Substitutions in an antibody Fv against exosporium protein C

The target was exosporium protein C from Paenibacillus, possibly a single domain of it.

Target sequence: MVVNLLAATSSIPSRTAGGILPISVPITPQVAVLASANLTLPMDSPLDNRVELNATIGIAAIQNIPQVIFRLYRDGTPIFSSRQGLQNAAEQFYVIRLITADFNVPPGAHIYSLSVEVTGQNQPAAVAGPITLSALAFGPVSN

Starting Fv, with heavy and light chains each numbered sequentially: VH: QVQLKESGPGLVAPSQSLSITCTVSGFSLTDFTVNWVRQPPGKGLEWLGMINMEGNAAYNSALKSRLSISKDNSKSQVFLKMNSLHTDDTARYYCARDNLLGFAYWGQGTTLTVSS VL: DIQMTQSPASLSASVGETVTITCRASGNIDKQLAWYQQKQGKSPQLLVYYVNNLADGVPSRFSGSGSGTQYSLKINSLQPEDFGSYYCQHNYILPYTFGGGTKLEIK

Structure prediction before any mutation:
Amino acid sequence: MVVNLLAATSSIPSRTAGGILPISVPITPQVAVLASANLTLPMDSPLDNRVELNATIGIAAIQNIPQVIFRLYRDGTPIFSSRQGLQNAAEQFYVIRLITADFNVPPGAHIYSLSVEVTGQNQPAAVAGPITLSALAFGPVSN
Amino acid sequence: QVQLKESGPGLVAPSQSLSITCTVSGFSLTDFTVNWVRQPPGKGLEWLGMINMEGNAAYNSALKSRLSISKDNSKSQVFLKMNSLHTDDTARYYCARDNLLGFAYWGQGTTLTVSS
Amino acid sequence: DIQMTQSPASLSASVGETVTITCRASGNIDKQLAWYQQKQGKSPQLLVYYVNNLADGVPSRFSGSGSGTQYSLKINSLQPEDFGSYYCQHNYILPYTFGGGTKLEIK
């Protein structure tokens, strides 16, 4: 199927592991917003569309075996979540990738966001980078 | 369509307990956080607390000893309970759906009067 | 806890004027700031989220700005339907808090 690229955006708060001060992952229900990206769909965009989302997060277990939750949002509405267990010691450092799609996005301005939180007490984790978030909007072509 | 509706007792005596129910439709409580906010007559908005999709709650620091928020996902209901009511607790009570960056959907609110 | 200081507490303006309402946070809120409009006897309505993103159906005469601890809501060319109360709110770190509000009245 042939599609049009309607819009694209990215947010790259960090390109490298260890390139930022570590962000302590808060305990649920507190969240940390790691990245936000503004995507503006042209006002004539077809509603039969999709926005493909990709995120990369460098994260580490600090102590014990944390369970972390990542979420993606459109305009603050949750559209995707995942859970990742982290080991400490030699397997301490992880690069997490989130890949999903959002559908039937209205024309106009939107913000996509990425958050992280940890479950359980005394299960610290930290985000040290990289952190990237990208969004690509596609719609059908006219025949 | 997303809707929230609060229901409560209307009038309660001081030192008693309050229970307000937020009934939601158009979305699942397993997918979204719900917040509670109150507004005393002629005054501003005060955040009371929230319950997230996994059932974890957080509260206003000044009120947390008196507040409890819970939910029943199968009934699409969120419950606000407040003990040891004072006349200062007289307010309109709202529930609202959290969209991470703000509260996009609000109930109409229900008025609680605390009076002897 | 982070406190939100909103000013002015009340404001009189005429239709067609431009007004600005400000909100100061007692600590960093990392641009996690929303603005609400509340008309007399009605529920609050989200106007602006994440500093400068308009909620659905909000006219372009509304705009938000700011960073760090200082934020503003600007209303260009006031219309009769814009009169009411306005609140800022942070949702960065629990507990969340609202500003004290600004009552915007017709002159």
């Amino acid at each position: 199927m042939v599609v049009n690229l309607l819009a694209a955006t990215s947010s790259i708060p960090s390109r490298t592991a260890g390139g930022i001060l570590p962000i302590s992952v808060p305990i649920t229900p507190q969240v940390a917003v790691l990245a936000s990206a503004n995507l503006t769909l042209p006002m004539d965009s077809p509603l039969d569309n999709r926005v493909e989302l990709n995120a990369t997060i460098g994260i580490a277990a600090i102590q014990n075996i944390p369970q972390v939750i990542f979420r993606l949002y459109r305009d603050g509405t949750p559209i995707f979540s995942s859970r990742q267990g982290l080991q400490n010691a030699a397997e301490q450092f992880y690069v997490i990738r989130l890949i999903t799609a959002d559908f039937n996005v209205p024309p106009g301005a939107h913000i996509y966001s990425l958050s992280v939180e940890v479950t359980g007490q005394n299960q610290p984790a930290a985000v040290a980078g990289p952190i990237t978030l990208s969004a690509l909007a596609f719609g059908p072509v006219s025949n | 369509q997303v809707q929230l509706k609060e229901s409560g007792p209307g009038l309660v005596a001081p030192s008693q307990s309050l229970s307000i129910t937020c009934t939601v439709s158009g979305f699942s409580l397993t997918d979204f956080t719900v917040n509670w906010v109150r507004q005393p007559p002629g005054k501003g908005l005060e955040w009371l607390g929230m319950i997230n999709m996994e059932g974890n709650a957080a509260y206003n620091s000044a009120l947390k000893s008196r507040l409890s928020i819970s939910k029943d996902n199968s009934k699409s209901q969120v419950f606000l309970k407040m003990n040891s009511l004072h006349t200062d607790d007289t307010a309109r009570y709202y529930c609202a759906r959290d969209n991470l960056l703000g509260f996009a959907y609000w109930g109409q609110g229900t008025t609680l009067t605390v009076s002897s | 806890d982070i406190q939100m200081t909103q000013s002015p507490a009340s404001l009189s303006a005429s239709v067609g004027e431009t007004v600005t309402i400000t909100c100061r946070a007692s600590g960093n809120i990392d641009k996690q700031l929303a603005w609400y409009q509340q008309k007399q006897g009605k529920s609050p309505q989200l106007l602006v989220y994440y500093v400068n993103n308009l909620a659905d159906g909000v006219p372009s005469r509304f705009s938000g700005s700011g960073s760090g601890t200082q934020y503003s809501l600007k209303i260009n060319s006031l219309q009769p339907e814009d009169f009411g109360s306005y609140y800022c709110q942070h949702n960065y770190i629990l507990p969340y808090t609202f500003g004290g509000g600004t009552k915007l009245e017709i002159k």

All structures and binding effects described here were computed, and none was measured.

Variant 1. Heavy D31S left the predicted hold on the target about as it was in the starting design. Heavy Asp31, in CDR-H1, only grazed target Pro78, and serine did the same. The negative charge apparently mattered little at this edge of the interface. The substitution was not kept.

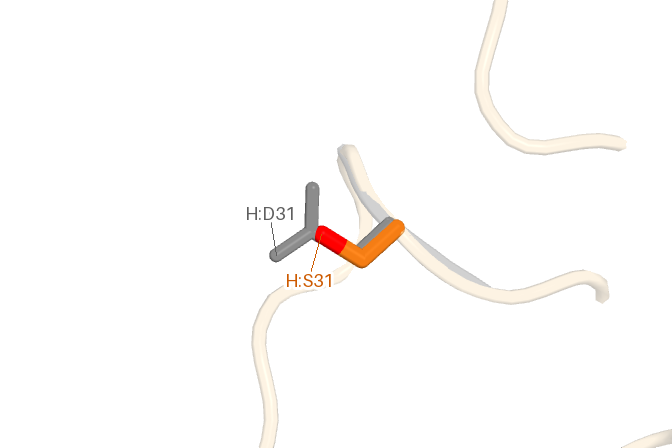
Heavy D31S, with no target residue near enough to draw; close-ups show the old side chain in gray, the new one in orange and target residues in blue. In every panel, a dashed line is a polar contact in that particular model; the text follows the consensus of the predictions, so the two can differ.

Variant 2. Heavy L100D made the binder far less sticky in the prediction and was dropped. Heavy Leu100, in CDR-H3, had packed against target Val33, Tyr73 and Gly76, with a hydrogen bond between its backbone and that of Gly76. The aspartate variant could not be placed reliably on the target. Burying a carboxylate on this largely nonpolar patch would probably cost its hydration and offer little in return.

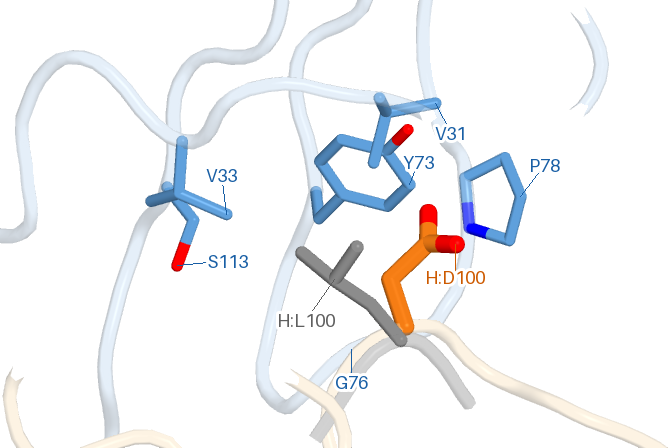
Heavy L100D in a superposed view, with target Val33, Tyr73, Gly76 and their neighbors.

Variant 3. With light L94G, the predicted hold tightened. Light Leu94, in CDR-L3, had rested on target Pro29 and Gln30; glycine kept only the backbone hydrogen bond to Gln30. Elsewhere, heavy Ala58 gained contact with target Pro29, heavy Leu101 with Val33 and light Asp30 with Ile23. Heavy Phe32 left target Pro78, heavy Asn52 lost its hydrogen bond to Thr28, and heavy Glu54 lost its salt bridge to Arg83. Removing the leucine seemed to let the Fv settle differently against the target loop. This became the best design so far.

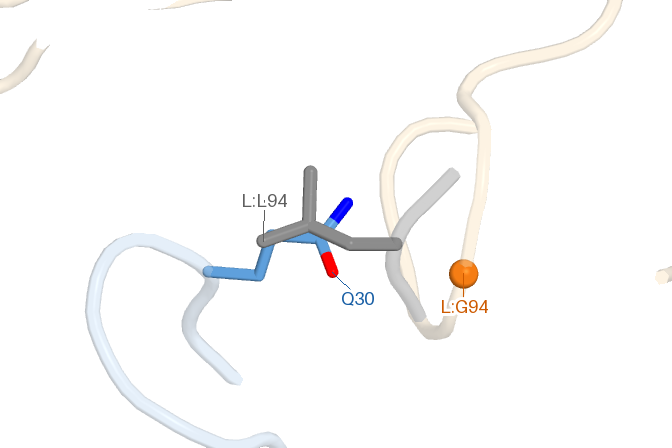
Light L94G in a superposed view, beside target Gln30.

Variant 4. The binder with heavy A58V was predicted to underperform the best design so far by a wide margin. Heavy Ala58, in CDR-H2, had laid its methyl group against target Pro29, whereas the valine variant had no dependable bound structure. A branched side chain probably needed more room than the proline left. Alanine stayed.

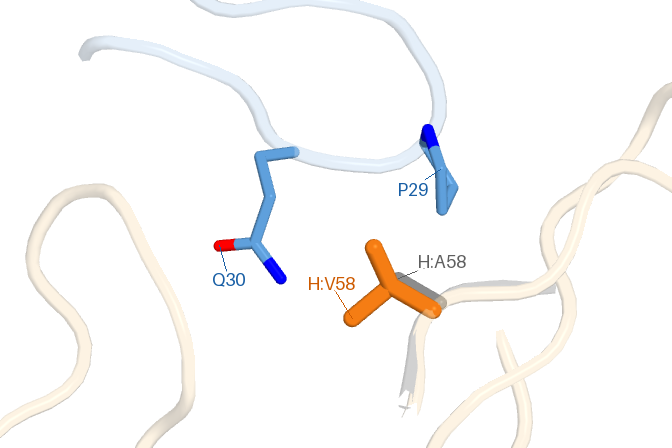
Heavy A58V beside target Pro29 and Gln30.

Variant 5. Light Y50L left the modelled hold tighter than in the best design so far. By this stage light Tyr50, in CDR-L2, packed on target Val33 and hydrogen-bonded to its backbone. Leucine gave up the bond and retained the packing. A smaller aliphatic side chain may have suited the valine better, although the contacts alone did not explain the gain. Light Leu50 was carried forward with light Gly94.

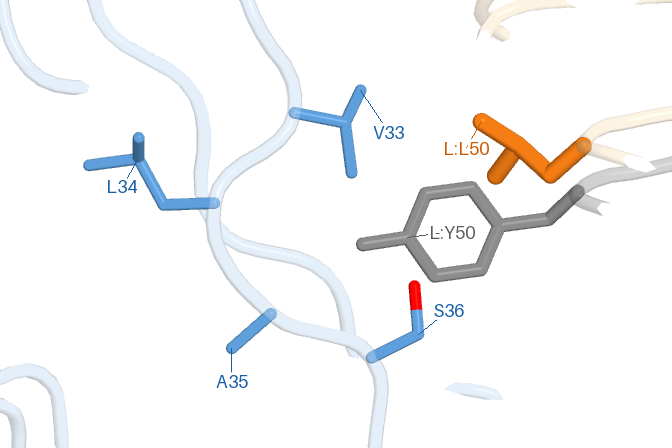
Light Y50L near target Val33, Leu34, Ala35 and Ser36.

Variant 6. Heavy A57P rendered the binder about as sticky as the best design so far, according to the prediction. Alanine and proline at this CDR-H2 position both merely brushed target Pro29. Heavy Met53 picked up contact with target Pro78, to no evident benefit. The loop seemed to tolerate proline's restricted backbone, but the substitution was not adopted.

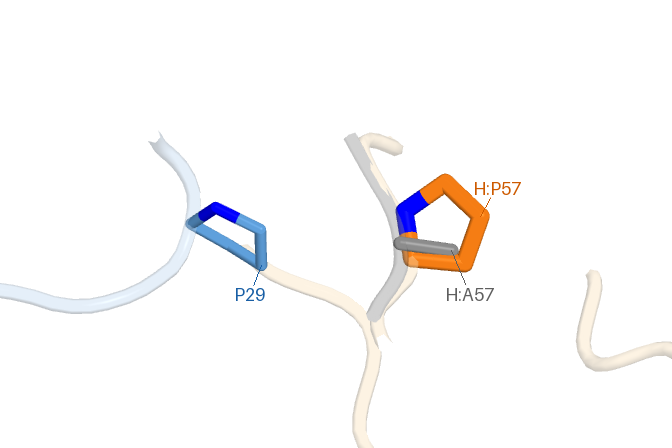
Heavy A57P beside target Pro29.

Variant 7. With light Y96N, the computed hold loosened. Light Tyr96, in CDR-L3, had packed on target Gln30, while the shorter asparagine made no lasting contact. Heavy Met50 gained contact with Gln30, but light Asp30 left target Ile23, and light Gln32 and Tyr92 lost their hydrogen bonds to the backbones of target Val31 and Ser24, respectively. The aromatic ring may therefore have helped seat the light chain along this whole loop. Tyrosine was retained.

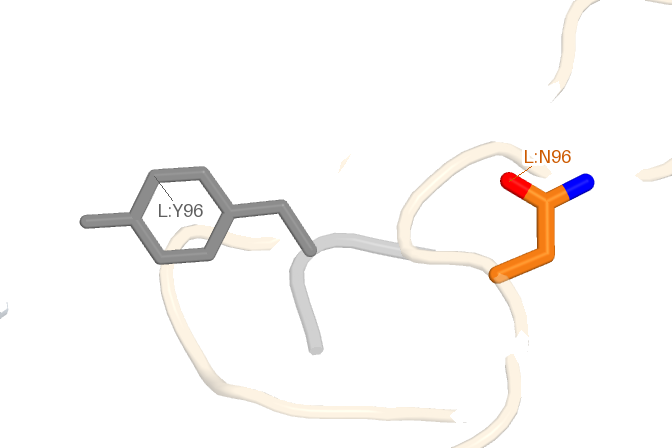
Light Y96N in a superposed view, with no target residue near enough to draw.

Variant 8. The binder with heavy A58I fell far short of the best design so far in predicted binding. The contact of heavy Ala58 with target Pro29 gave way to an uncertain placement of the whole Fv. Isoleucine, like valine, branches close to the backbone, and its bulk presumably outweighed any advantage from extra nonpolar surface. It was discarded.

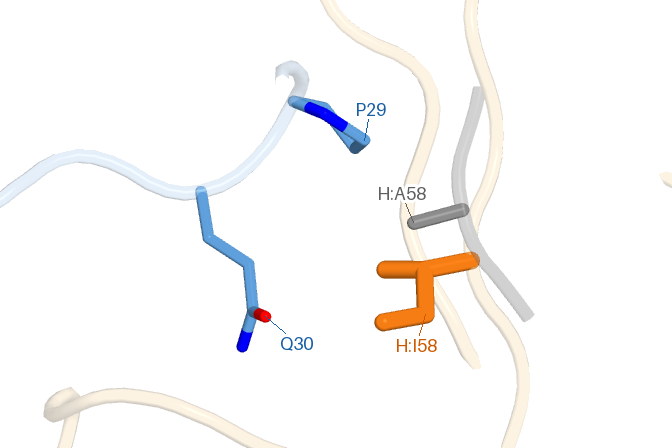
Heavy A58I beside target Pro29 and Gln30.

Variant 9. Heavy N52Y left the expected hold far looser than in the best design so far and was rejected. Heavy Asn52, in CDR-H2, had packed against target Pro29. Aromatic rings often stack well on proline, yet no reliable complex emerged with tyrosine. The ring may have been too large for a site that the compact asparagine already filled.

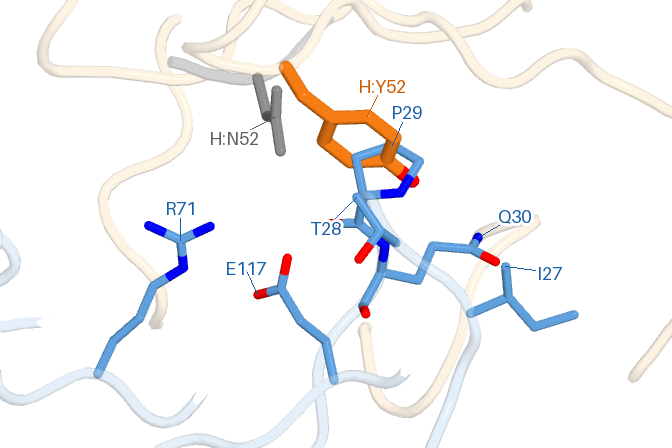
Heavy N52Y in a superposed view, with target Thr28, Pro29, Gln30, Arg71 and Glu117 among the residues drawn.

Variant 10. Heavy A58F made the binder much less sticky in the model and was not kept. Once again, replacing the alanine that met target Pro29 left the binding arrangement unresolved. Phenylalanine lacks the branching next to the backbone found in valine and isoleucine, so size was the simplest explanation for all three results.

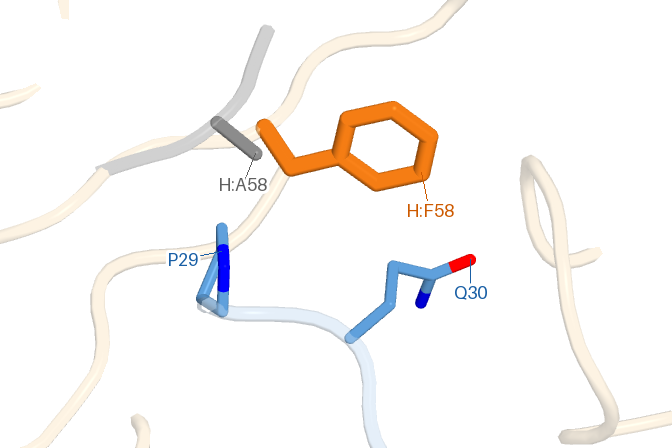
Heavy A58F beside target Pro29 and Gln30.

Variant 11. With heavy N52I, the predicted hold loosened greatly. Asparagine had sat against target Pro29, but the isoleucine variant found no convincing position on the target. Isoleucine is much smaller than tyrosine, so ring bulk could not account for both outcomes. The position probably depended on asparagine's particular shape or its polar amide, and heavy Asn52 stayed.

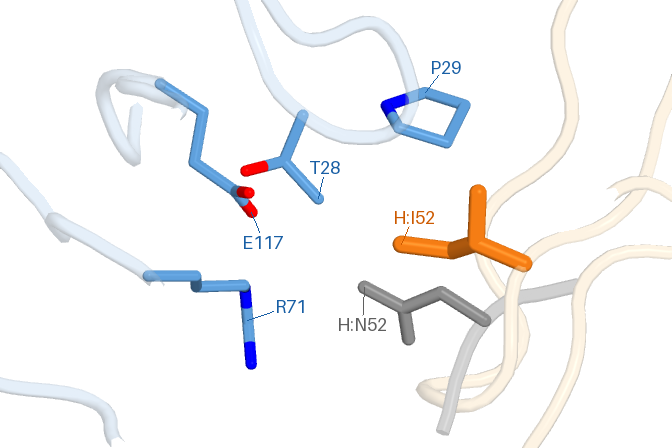
Heavy N52I with target Thr28, Pro29, Arg71 and Glu117.

Variant 12. The binder with heavy N99H roughly matched the best design so far in predicted binding. Heavy Asn99, in CDR-H3, was then only skimming target Asp75 and Gly76. Histidine packed on Asp75, while heavy Met53 lost contact with target Arg71 and light Ile93 with Ser24. The local gain may have been offset by those losses. The substitution was set aside.

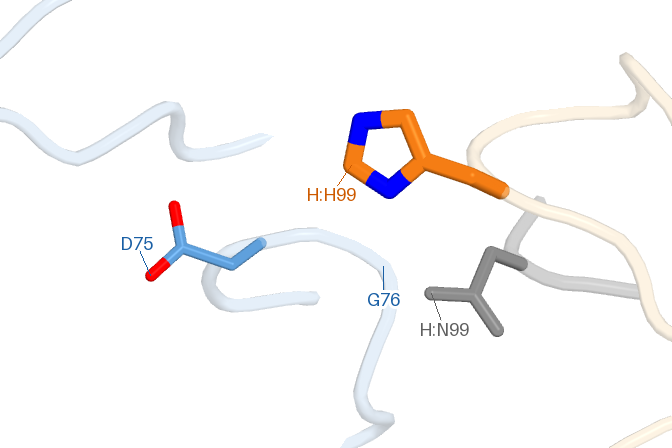
Heavy N99H beside target Asp75 and Gly76.

Variant 13. Light D30N left the predicted hold tighter than in the best design so far. Light Asp30, in CDR-L1, had packed on target Ile23; asparagine instead hydrogen-bonded to the backbone of Val33. Its neutral amide can donate a hydrogen bond, which a charged carboxylate cannot, and it probably sat more comfortably among nonpolar residues. Heavy Asn99 gained packing and a hydrogen bond at the backbone of target Gly76, and heavy Leu101 moved from Val33 to Asp75. Light Ile93 lost contact with target Ser24. Light Asn30 joined Leu50 and Gly94 in the best design so far.

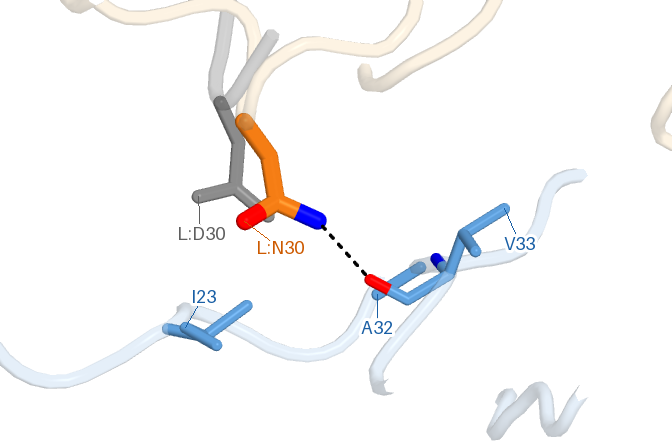
Light D30N with target Ile23, Ala32 and Val33.

Variant 14. Light G94N rendered the binder no more or less sticky to any clear degree in the prediction. Asparagine preserved glycine's backbone hydrogen bond to target Gln30 and added side-chain bonding and packing with that residue. A modest polar side chain thus appeared to fit, though its added contacts may only have repaid the cost of ordering and desolvating it. Glycine was kept.

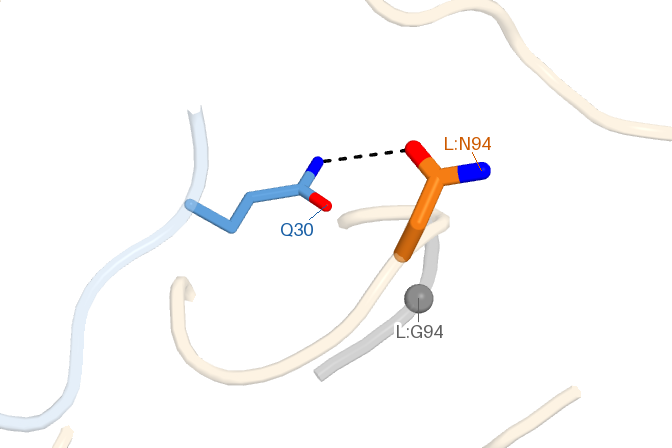
Light G94N beside target Gln30.

Variant 15. With light G94Y, the modelled hold loosened sharply, and the variant was dropped. Glycine had bonded to target Gln30 through its backbone, whereas tyrosine yielded no trustworthy bound arrangement. Since glycine had outdone leucine and asparagine had matched glycine, bulky, mostly nonpolar side chains seemed to hinder close approach to the target loop.

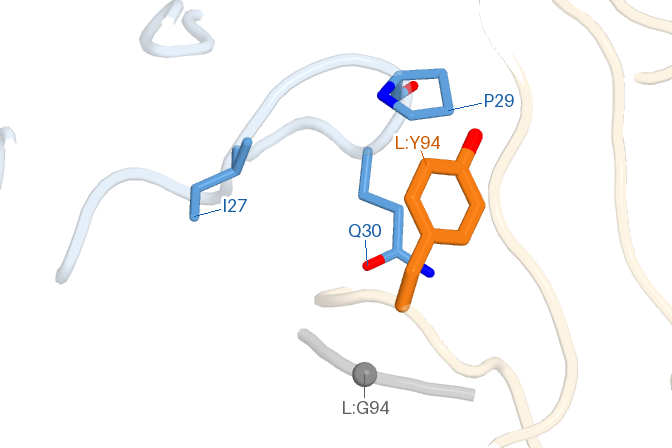
Light G94Y in a superposed view, with target Ile27, Pro29 and Gln30.

Variant 16. The binder with heavy A57L was predicted to perform about as well as the best design so far. Leucine, like alanine, scarcely reached target Pro29. Heavy Asn99 lost its packing and hydrogen bond to target Gly76 without an evident penalty. Heavy position 57 probably pointed away from the tight space that constrained its neighbor at 58. The substitution was not adopted.

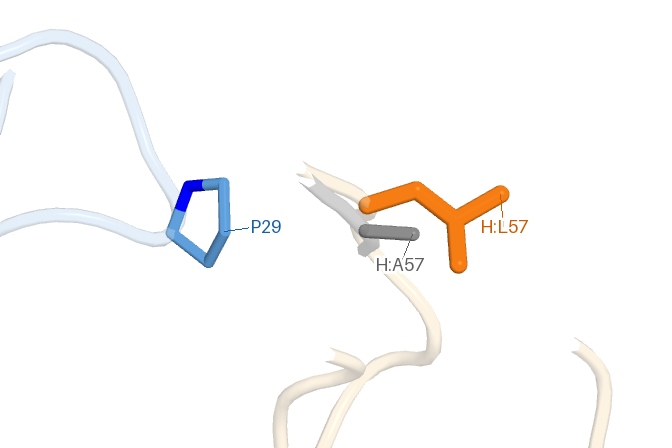
Heavy A57L beside target Pro29.

The best design overall was variant 13, which combined light L94G, Y50L and D30N with the original heavy chain. It was predicted to bind far better than the starting Fv, and its interface was modelled with confidence.

Final sequence: VH: QVQLKESGPGLVAPSQSLSITCTVSGFSLTDFTVNWVRQPPGKGLEWLGMINMEGNAAYNSALKSRLSISKDNSKSQVFLKMNSLHTDDTARYYCARDNLLGFAYWGQGTTLTVSS VL: DIQMTQSPASLSASVGETVTITCRASGNINKQLAWYQQKQGKSPQLLVYLVNNLADGVPSRFSGSGSGTQYSLKINSLQPEDFGSYYCQHNYIGPYTFGGGTKLEIK

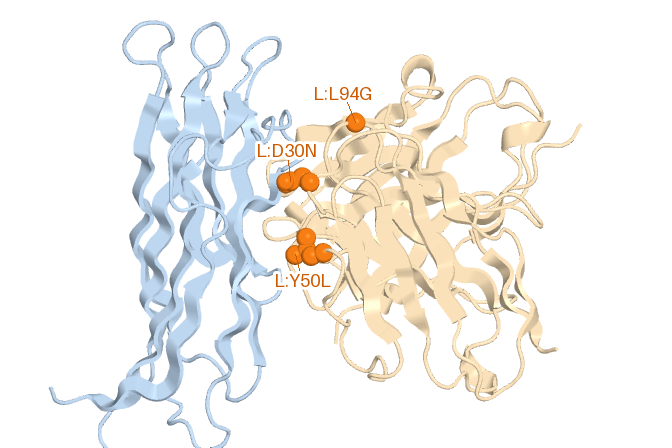
The whole final complex, with the target in pale blue, the binder in pale orange and side chains that differ from the start as orange spheres.

The predictions favored a close fit around the target loop at Pro29 and Gln30. Heavy Met50, Asn52, Asn56 and Ala58 surrounded the proline, with a small side chain preferred at 58 and asparagine at 52. Target Gln30 was best met by an aromatic ring at light 96 and a backbone hydrogen bond from light 94, where glycine or asparagine served.

Around target Val33, the predictions favored leucines at heavy 100 and light 50, together with neutral amides that bonded to the target backbone: light Asn30 at Val33, and light Gln32 at Val31 and Val33. Light Tyr92 bonded to the backbone of target Ser24, and heavy Glu54 formed a salt bridge with Arg71, though light 32, light 92 and heavy 54 were never varied. Heavy 31, 57 and 99 tolerated the substitutions tried without benefiting from them.

The features the predictions disfavored were negative charge at heavy 100 or light 30, added bulk at heavy 58, tyrosine or isoleucine at heavy 52, large and mostly nonpolar side chains at light 94, and loss of the ring at light 96.